# Side-chain swaps in a minibinder against a PTS system IIA component

The target was the N-acetylgalactosamine-specific IIA component of a PTS system from Bacillota.

Target sequence: MIGCIVTGHGEFAGGLAQALTMIAGEQEHFELVPFRETEPLDGFAERMKAALQRLLGQTDGVLIFTDLLGGTPFRTAMLAAAGHENVAVLTGTNLPMLIEIGLMRSAQSDVQALARTAEEAGRAGIQAARLEPGGSAPPSGAGSDDDSEGI

Starting minibinder sequence: GEEERKREVRALVRRMRARLRRLADRAVREYRAAEARGSVGEMERVKAKQKSQVRLVKERVDRAQ

All structures and binding effects described here came from computation, not measurement.

## The C-terminal end and the middle of helix 1

Round 1 tested D62S in binder helix 2, where the aspartate had hydrogen-bonded to target S106. When the swap was introduced, predicted binding was essentially unchanged, and the starting design remained the parent sequence. Serine only grazed target S106 and A107, suggesting that the hydrogen bond contributed little.

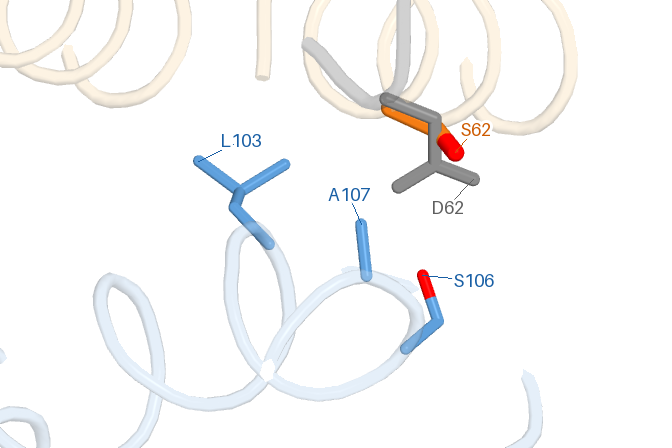
D62S beside target L103, S106 and A107, with the old side chain in gray, the new one in orange and target residues in blue. Here and below, any dashes link polar atoms that lie close in one sampled model; only those that persist from model to model count as bonds in the text.

Round 2 made R17E in helix 1, replacing an arginine that lay against target I99 and formed a salt bridge with E100. Following the swap, the binder was predicted to bind far less tightly, and the parent sequence was kept. The variant could not be placed reliably on the target. A negative charge so near target E100 was probably repelled.

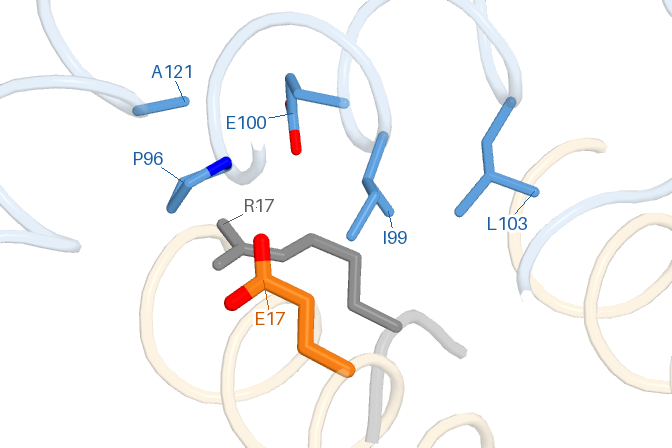
R17E with target P96, I99, E100 and L103.

In round 3, K58L replaced a helix 2 lysine that hydrogen-bonded to the backbone of target A24 and E26. Incorporating it sharply reduced predicted affinity, and it was discarded. No dependable binding geometry emerged. Leucine's side chain cannot donate hydrogen bonds to backbone carbonyls, so the swap may have removed a polar anchor.

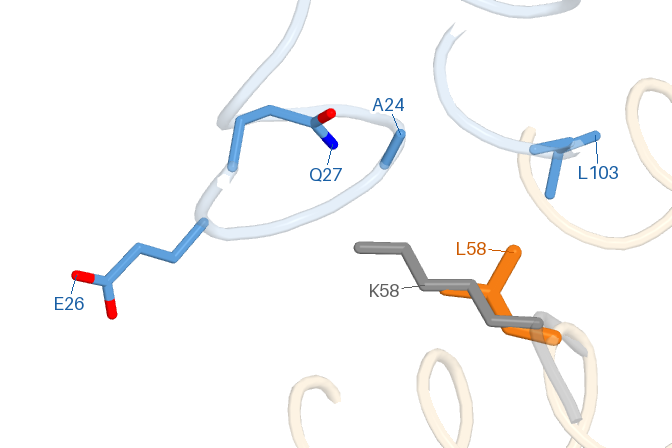
K58L overlaid on the parent pose, with target A24, E26, Q27 and L103.

Round 4 introduced Q65A at the binder's C-terminus. The glutamine had rested against target M104 and A107 and hydrogen-bonded to Q108 and the M104 backbone. The swap left computed affinity lower and was not kept. Alanine made only a glancing contact with target A107, presumably being too short for the packing and lacking the amide for hydrogen bonding.

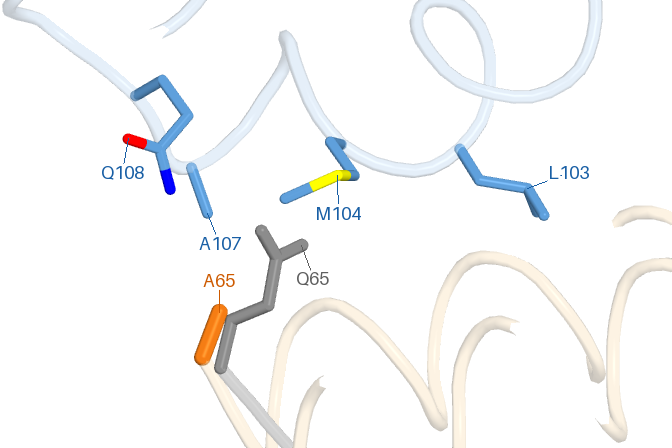
Q65A with target M104, A107 and Q108.

Round 5 tested L12R in helix 1, where the leucine had no persistent contact with the target. Benchmarked against the parent sequence, the variant ranked far lower for predicted binding and was dropped. Its position on the target was uncertain, and the contacts did not explain the loss. Another positive charge in an arginine-rich helix, in place of a hydrophobic residue, might have unsettled the binder itself.

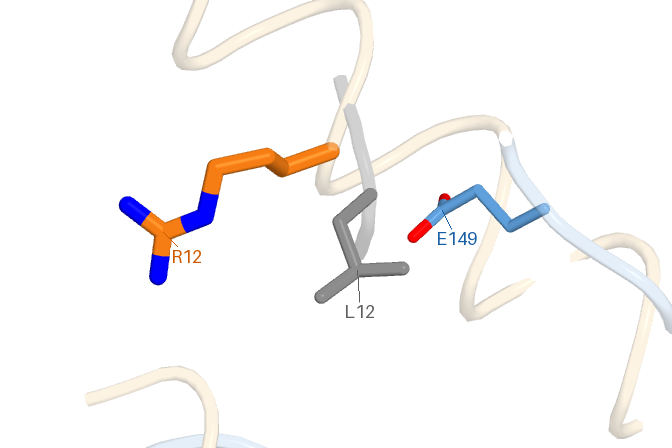
L12R overlaid on the parent pose, with target E149.

In round 6, L20F changed a helix 1 leucine nestled against target A24 and L103. In predicted binding, the advantage went to the parent sequence by a wide margin, and it was retained. The modelled variant had no well-defined bound arrangement. This hydrophobic patch plausibly had room for leucine but not for a larger, rigid ring.

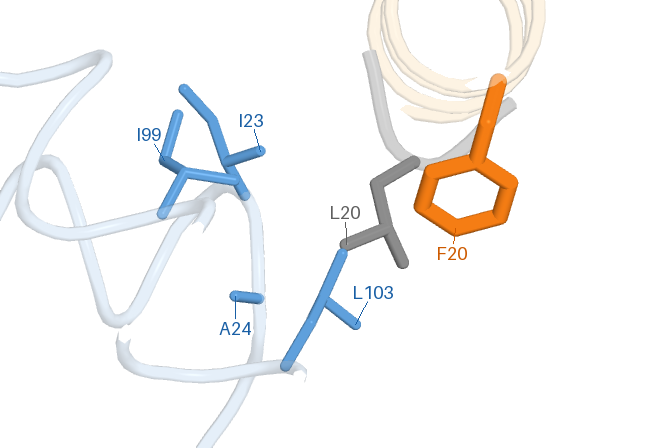
L20F overlaid on the parent pose, with target I23, A24, I99 and L103.

## Around target I23 and A24

Round 7 made R21V in helix 1, where the arginine only brushed target I23. When the swap was introduced, predicted binding was greatly improved, and the variant became the parent sequence. Valine touched I23 just as lightly, while binder R22 gained packing against target D145. These contacts hardly accounted for so large an effect. One possibility is that a compact, nonpolar side chain was easier to accommodate beside target I23 than a long, charged one that needs to stay hydrated.

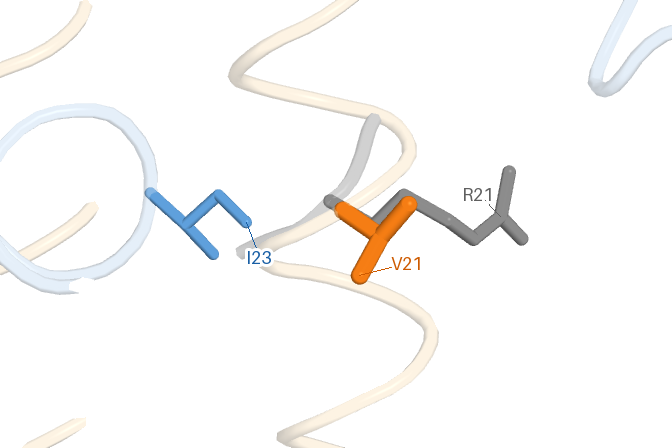
R21V with target I23.

Round 8 placed V54Y in helix 2, where the valine sat against target A24. Following the swap, the binder was expected to bind less tightly, so valine stayed. Tyrosine kept the A24 contact and hydrogen-bonded to target Q27, and binder K58 gained a hydrogen bond to target S106. However, binder L20 and K58 lost their packing and hydrogen bonding, respectively, with target A24, and binder R22 lost its packing with target D145. The bulky ring seemed to gain its polar contact at its neighbours' expense.

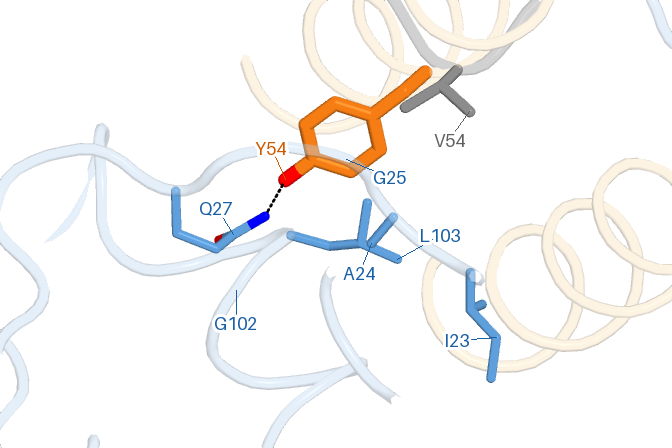
V54Y with target I23, A24, G25, Q27 and L103.

## Near the target's acidic tail

Round 9 tested R63S in helix 2, at an arginine with no lasting target contact. Incorporating it did not appreciably alter predicted affinity, and the parent sequence stood. Serine likewise found no steady partner. Binder R22 no longer packed against target D145, which suggested that this contact was not the main source of the gain in round 7.

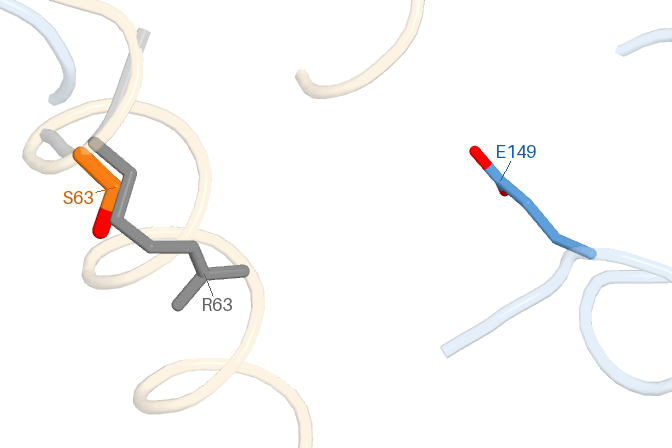
R63S with target E149.

In round 10, R19L replaced a helix 1 arginine that formed a salt bridge with target D147 and a hydrogen bond to the D145 backbone. The swap left computed affinity much lower and was rejected. No trustworthy model of the complex resulted. Leucine could supply neither interaction, so the binder had probably lost an important hold on the target's acidic tail.

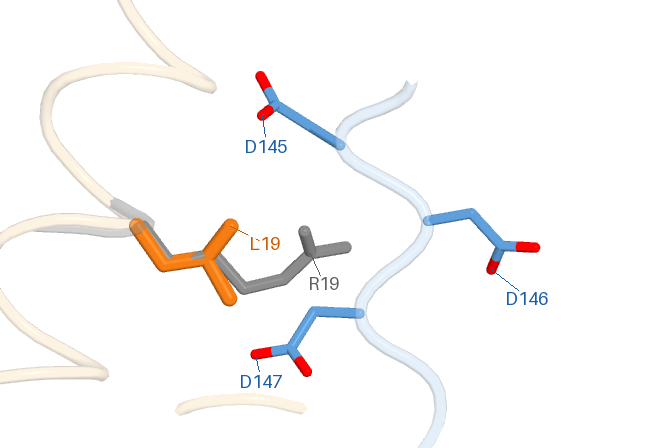
R19L overlaid on the parent pose, with target D145, D146 and D147.

## Helix 1 from target E100 to I23 and the tail

Round 11 made R17A, at the arginine that lay against target P96, I99 and E100 in the current parent and formed a salt bridge with E100. Benchmarked against the parent sequence, the variant ranked higher for predicted binding, and R17A was carried forward with R21V. Alanine only skimmed target I99, E100 and L103. Binder R14 gained packing against E100, while binder R22 lost its packing with target D145.

Together with round 2, this suggested that position 17 did not need a positive charge but tolerated a negative one poorly. A small, helix-favouring residue may have relieved crowding and let binder R14, about a turn away, settle against target E100.

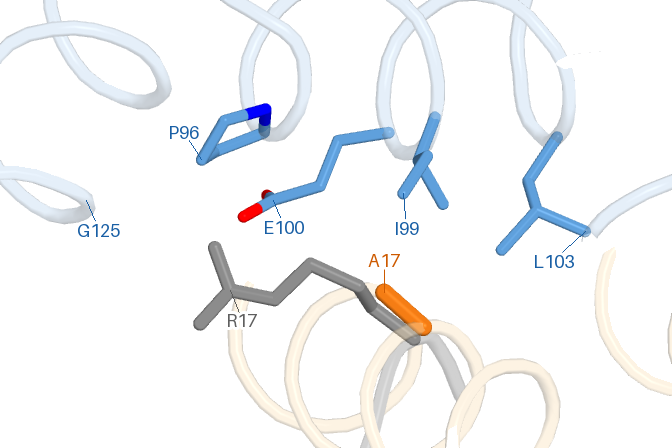
R17A with target P96, I99, E100 and L103.

Round 12 tested R22Y in helix 1, where the arginine now formed a salt bridge with target D147. In predicted binding, variant and parent sequence roughly tied, and the parent was kept. Tyrosine lay against target A142 and S144 and hydrogen-bonded to the S144 backbone, while binder R14 lost its packing with target E100. The new contacts, on a probably flexible stretch of the target, may have been worth little or merely offset the losses.

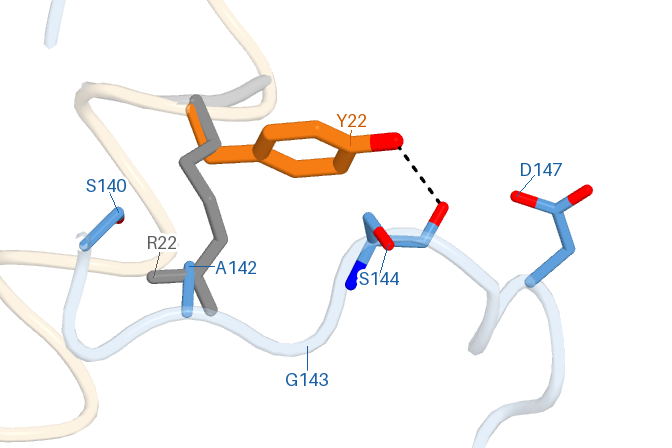
R22Y with target A142, G143, S144 and D147.

In round 13, A24I changed the binder's helix 1 alanine, which rested on target I23. When the swap was introduced, predicted binding was weakened, and alanine was retained. Isoleucine reached target M22 as well as I23, and binder K58 gained a hydrogen bond to the target E26 backbone, but binder Q50 lost its own to the M22 backbone. The branched side chain may have wedged this edge of the interface out of position.

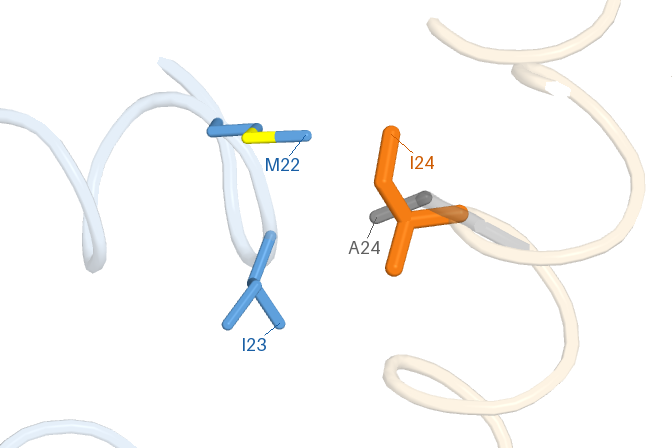
Binder A24I with target M22 and I23.

Round 14 made R22L, again replacing the arginine paired with target D147. Following the swap, the binder was predicted to bind about as tightly as the parent sequence, which stayed in place. Leucine made no sustained target contact. The salt bridge from position 22 therefore appeared dispensable, perhaps because binder R19 already engaged the same aspartate.

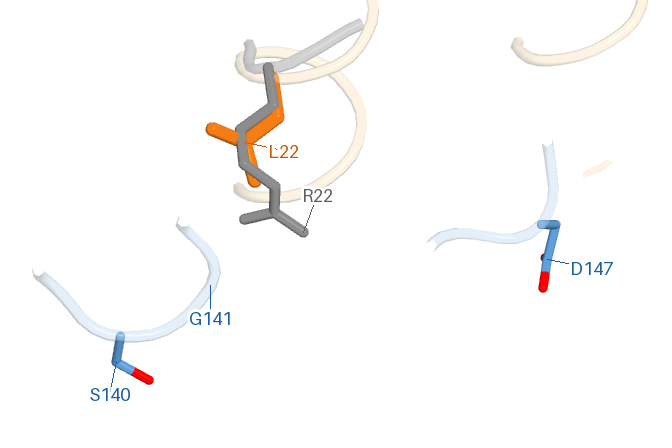
R22L with target S140, G141 and D147.

## The early turns of helix 1 and the C-terminus

Round 15 introduced R14F in helix 1. The arginine had packed against target E100 and formed salt bridges with E100 and E120. Incorporating the swap reduced predicted affinity, and it was not adopted. Phenylalanine made only marginal contact with E100, and an uncharged ring was likely a poor partner for these carboxylates.

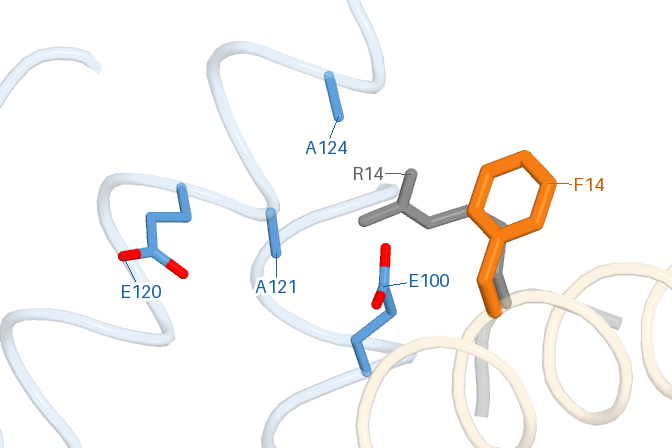
R14F with target E100, E120, A121 and A124.

Round 16 tested R15K at the adjacent helix 1 arginine, which had no stable target partner. The swap left computed affinity about where it was, and the parent sequence was unchanged. Lysine made no steady contact either. It preserved the charge at a position that apparently contributed little directly to the interface.

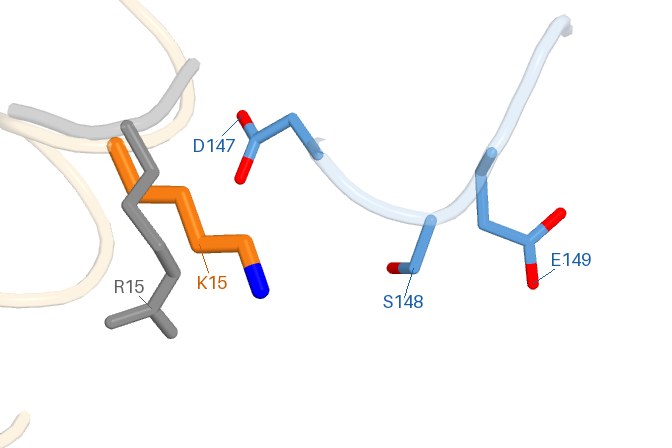
R15K with target D147, S148 and E149.

In round 17, R14I replaced the arginine that bridged target E100 and E120. Benchmarked against the parent sequence, the variant ranked lower for predicted binding and was set aside. Isoleucine scarcely reached E100, although binder K58 gained a hydrogen bond to the target E26 backbone. Since aromatic and aliphatic replacements fared alike, the missing positive charge was the likeliest shared cause.

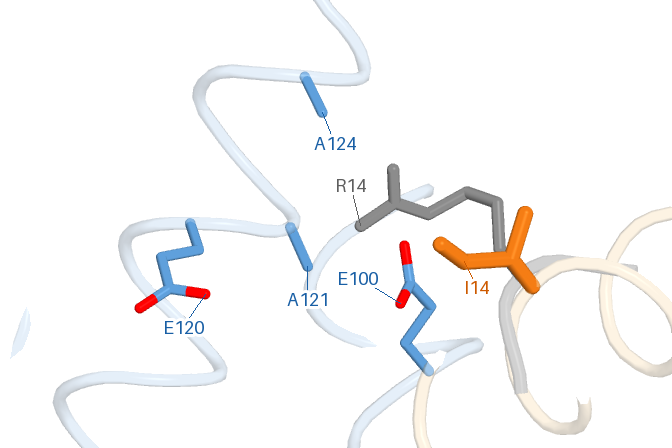
R14I with target E100, E120, A121 and A124.

Round 18 made Q65R at the terminal glutamine, which packed against target M104 and A107 and hydrogen-bonded to Q108 and the M104 backbone. In predicted binding, the advantage went to the parent sequence, and glutamine was kept. Arginine preserved the M104 and A107 interactions but not the bond to Q108, and binder V61 lost its packing with target L103. Alanine had also forfeited the Q108 bond, which pointed to a role for glutamine's amide without isolating it.

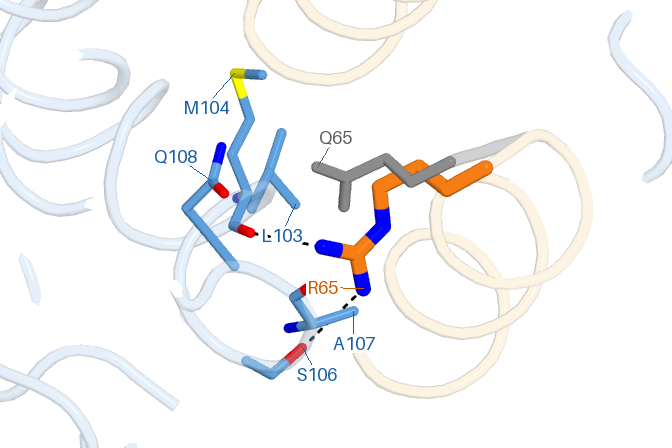
Q65R with target L103, M104, A107 and Q108.

## The whole interface

The best design carried R17A and R21V and ranked far above the starting design for predicted binding. Its complex with the target was modelled with confidence.

Final minibinder sequence: GEEERKREVRALVRRMAARLVRLADRAVREYRAAEARGSVGEMERVKAKQKSQVRLVKERVDRAQ

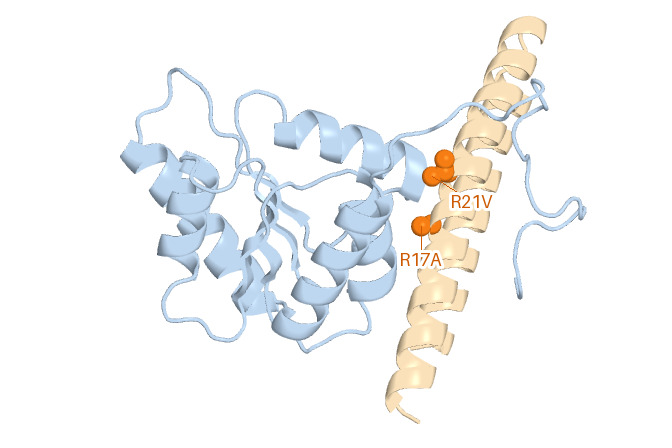
The final complex, with the target in pale blue, the binder in pale orange and the side chains changed by R17A and R21V as orange spheres.

The predictions favoured a hydrophobic centre built from modestly sized side chains. Binder V13, L20 and V61 met target L103, binder L20 and V54 met target A24, and binder A24 met target I23. Alanine at binder position 17 and valine at 21 were each preferred to arginine, although neither made much contact.

Around this centre, the predictions favoured specific polar residues on the binder: arginine at 14 for target E100 and E120, arginine at 19 for the acidic tail near target D147, and glutamine at 65 for target M104, A107 and Q108. Lysine was strongly preferred to leucine at 58, though its backbone hydrogen bonds varied between models. Binder R10 paired with target E120 and binder Q50 bonded to the target M22 backbone, but neither was swapped. Binder positions 15, 22, 62 and 63 tolerated the replacements tried.

The changes to avoid, as predicted, were added bulk at binder positions 20, 24 and 54, a negative charge at 17, hydrophobic replacements at 14, 19 and 58, arginine at 12, and loss of the glutamine at 65.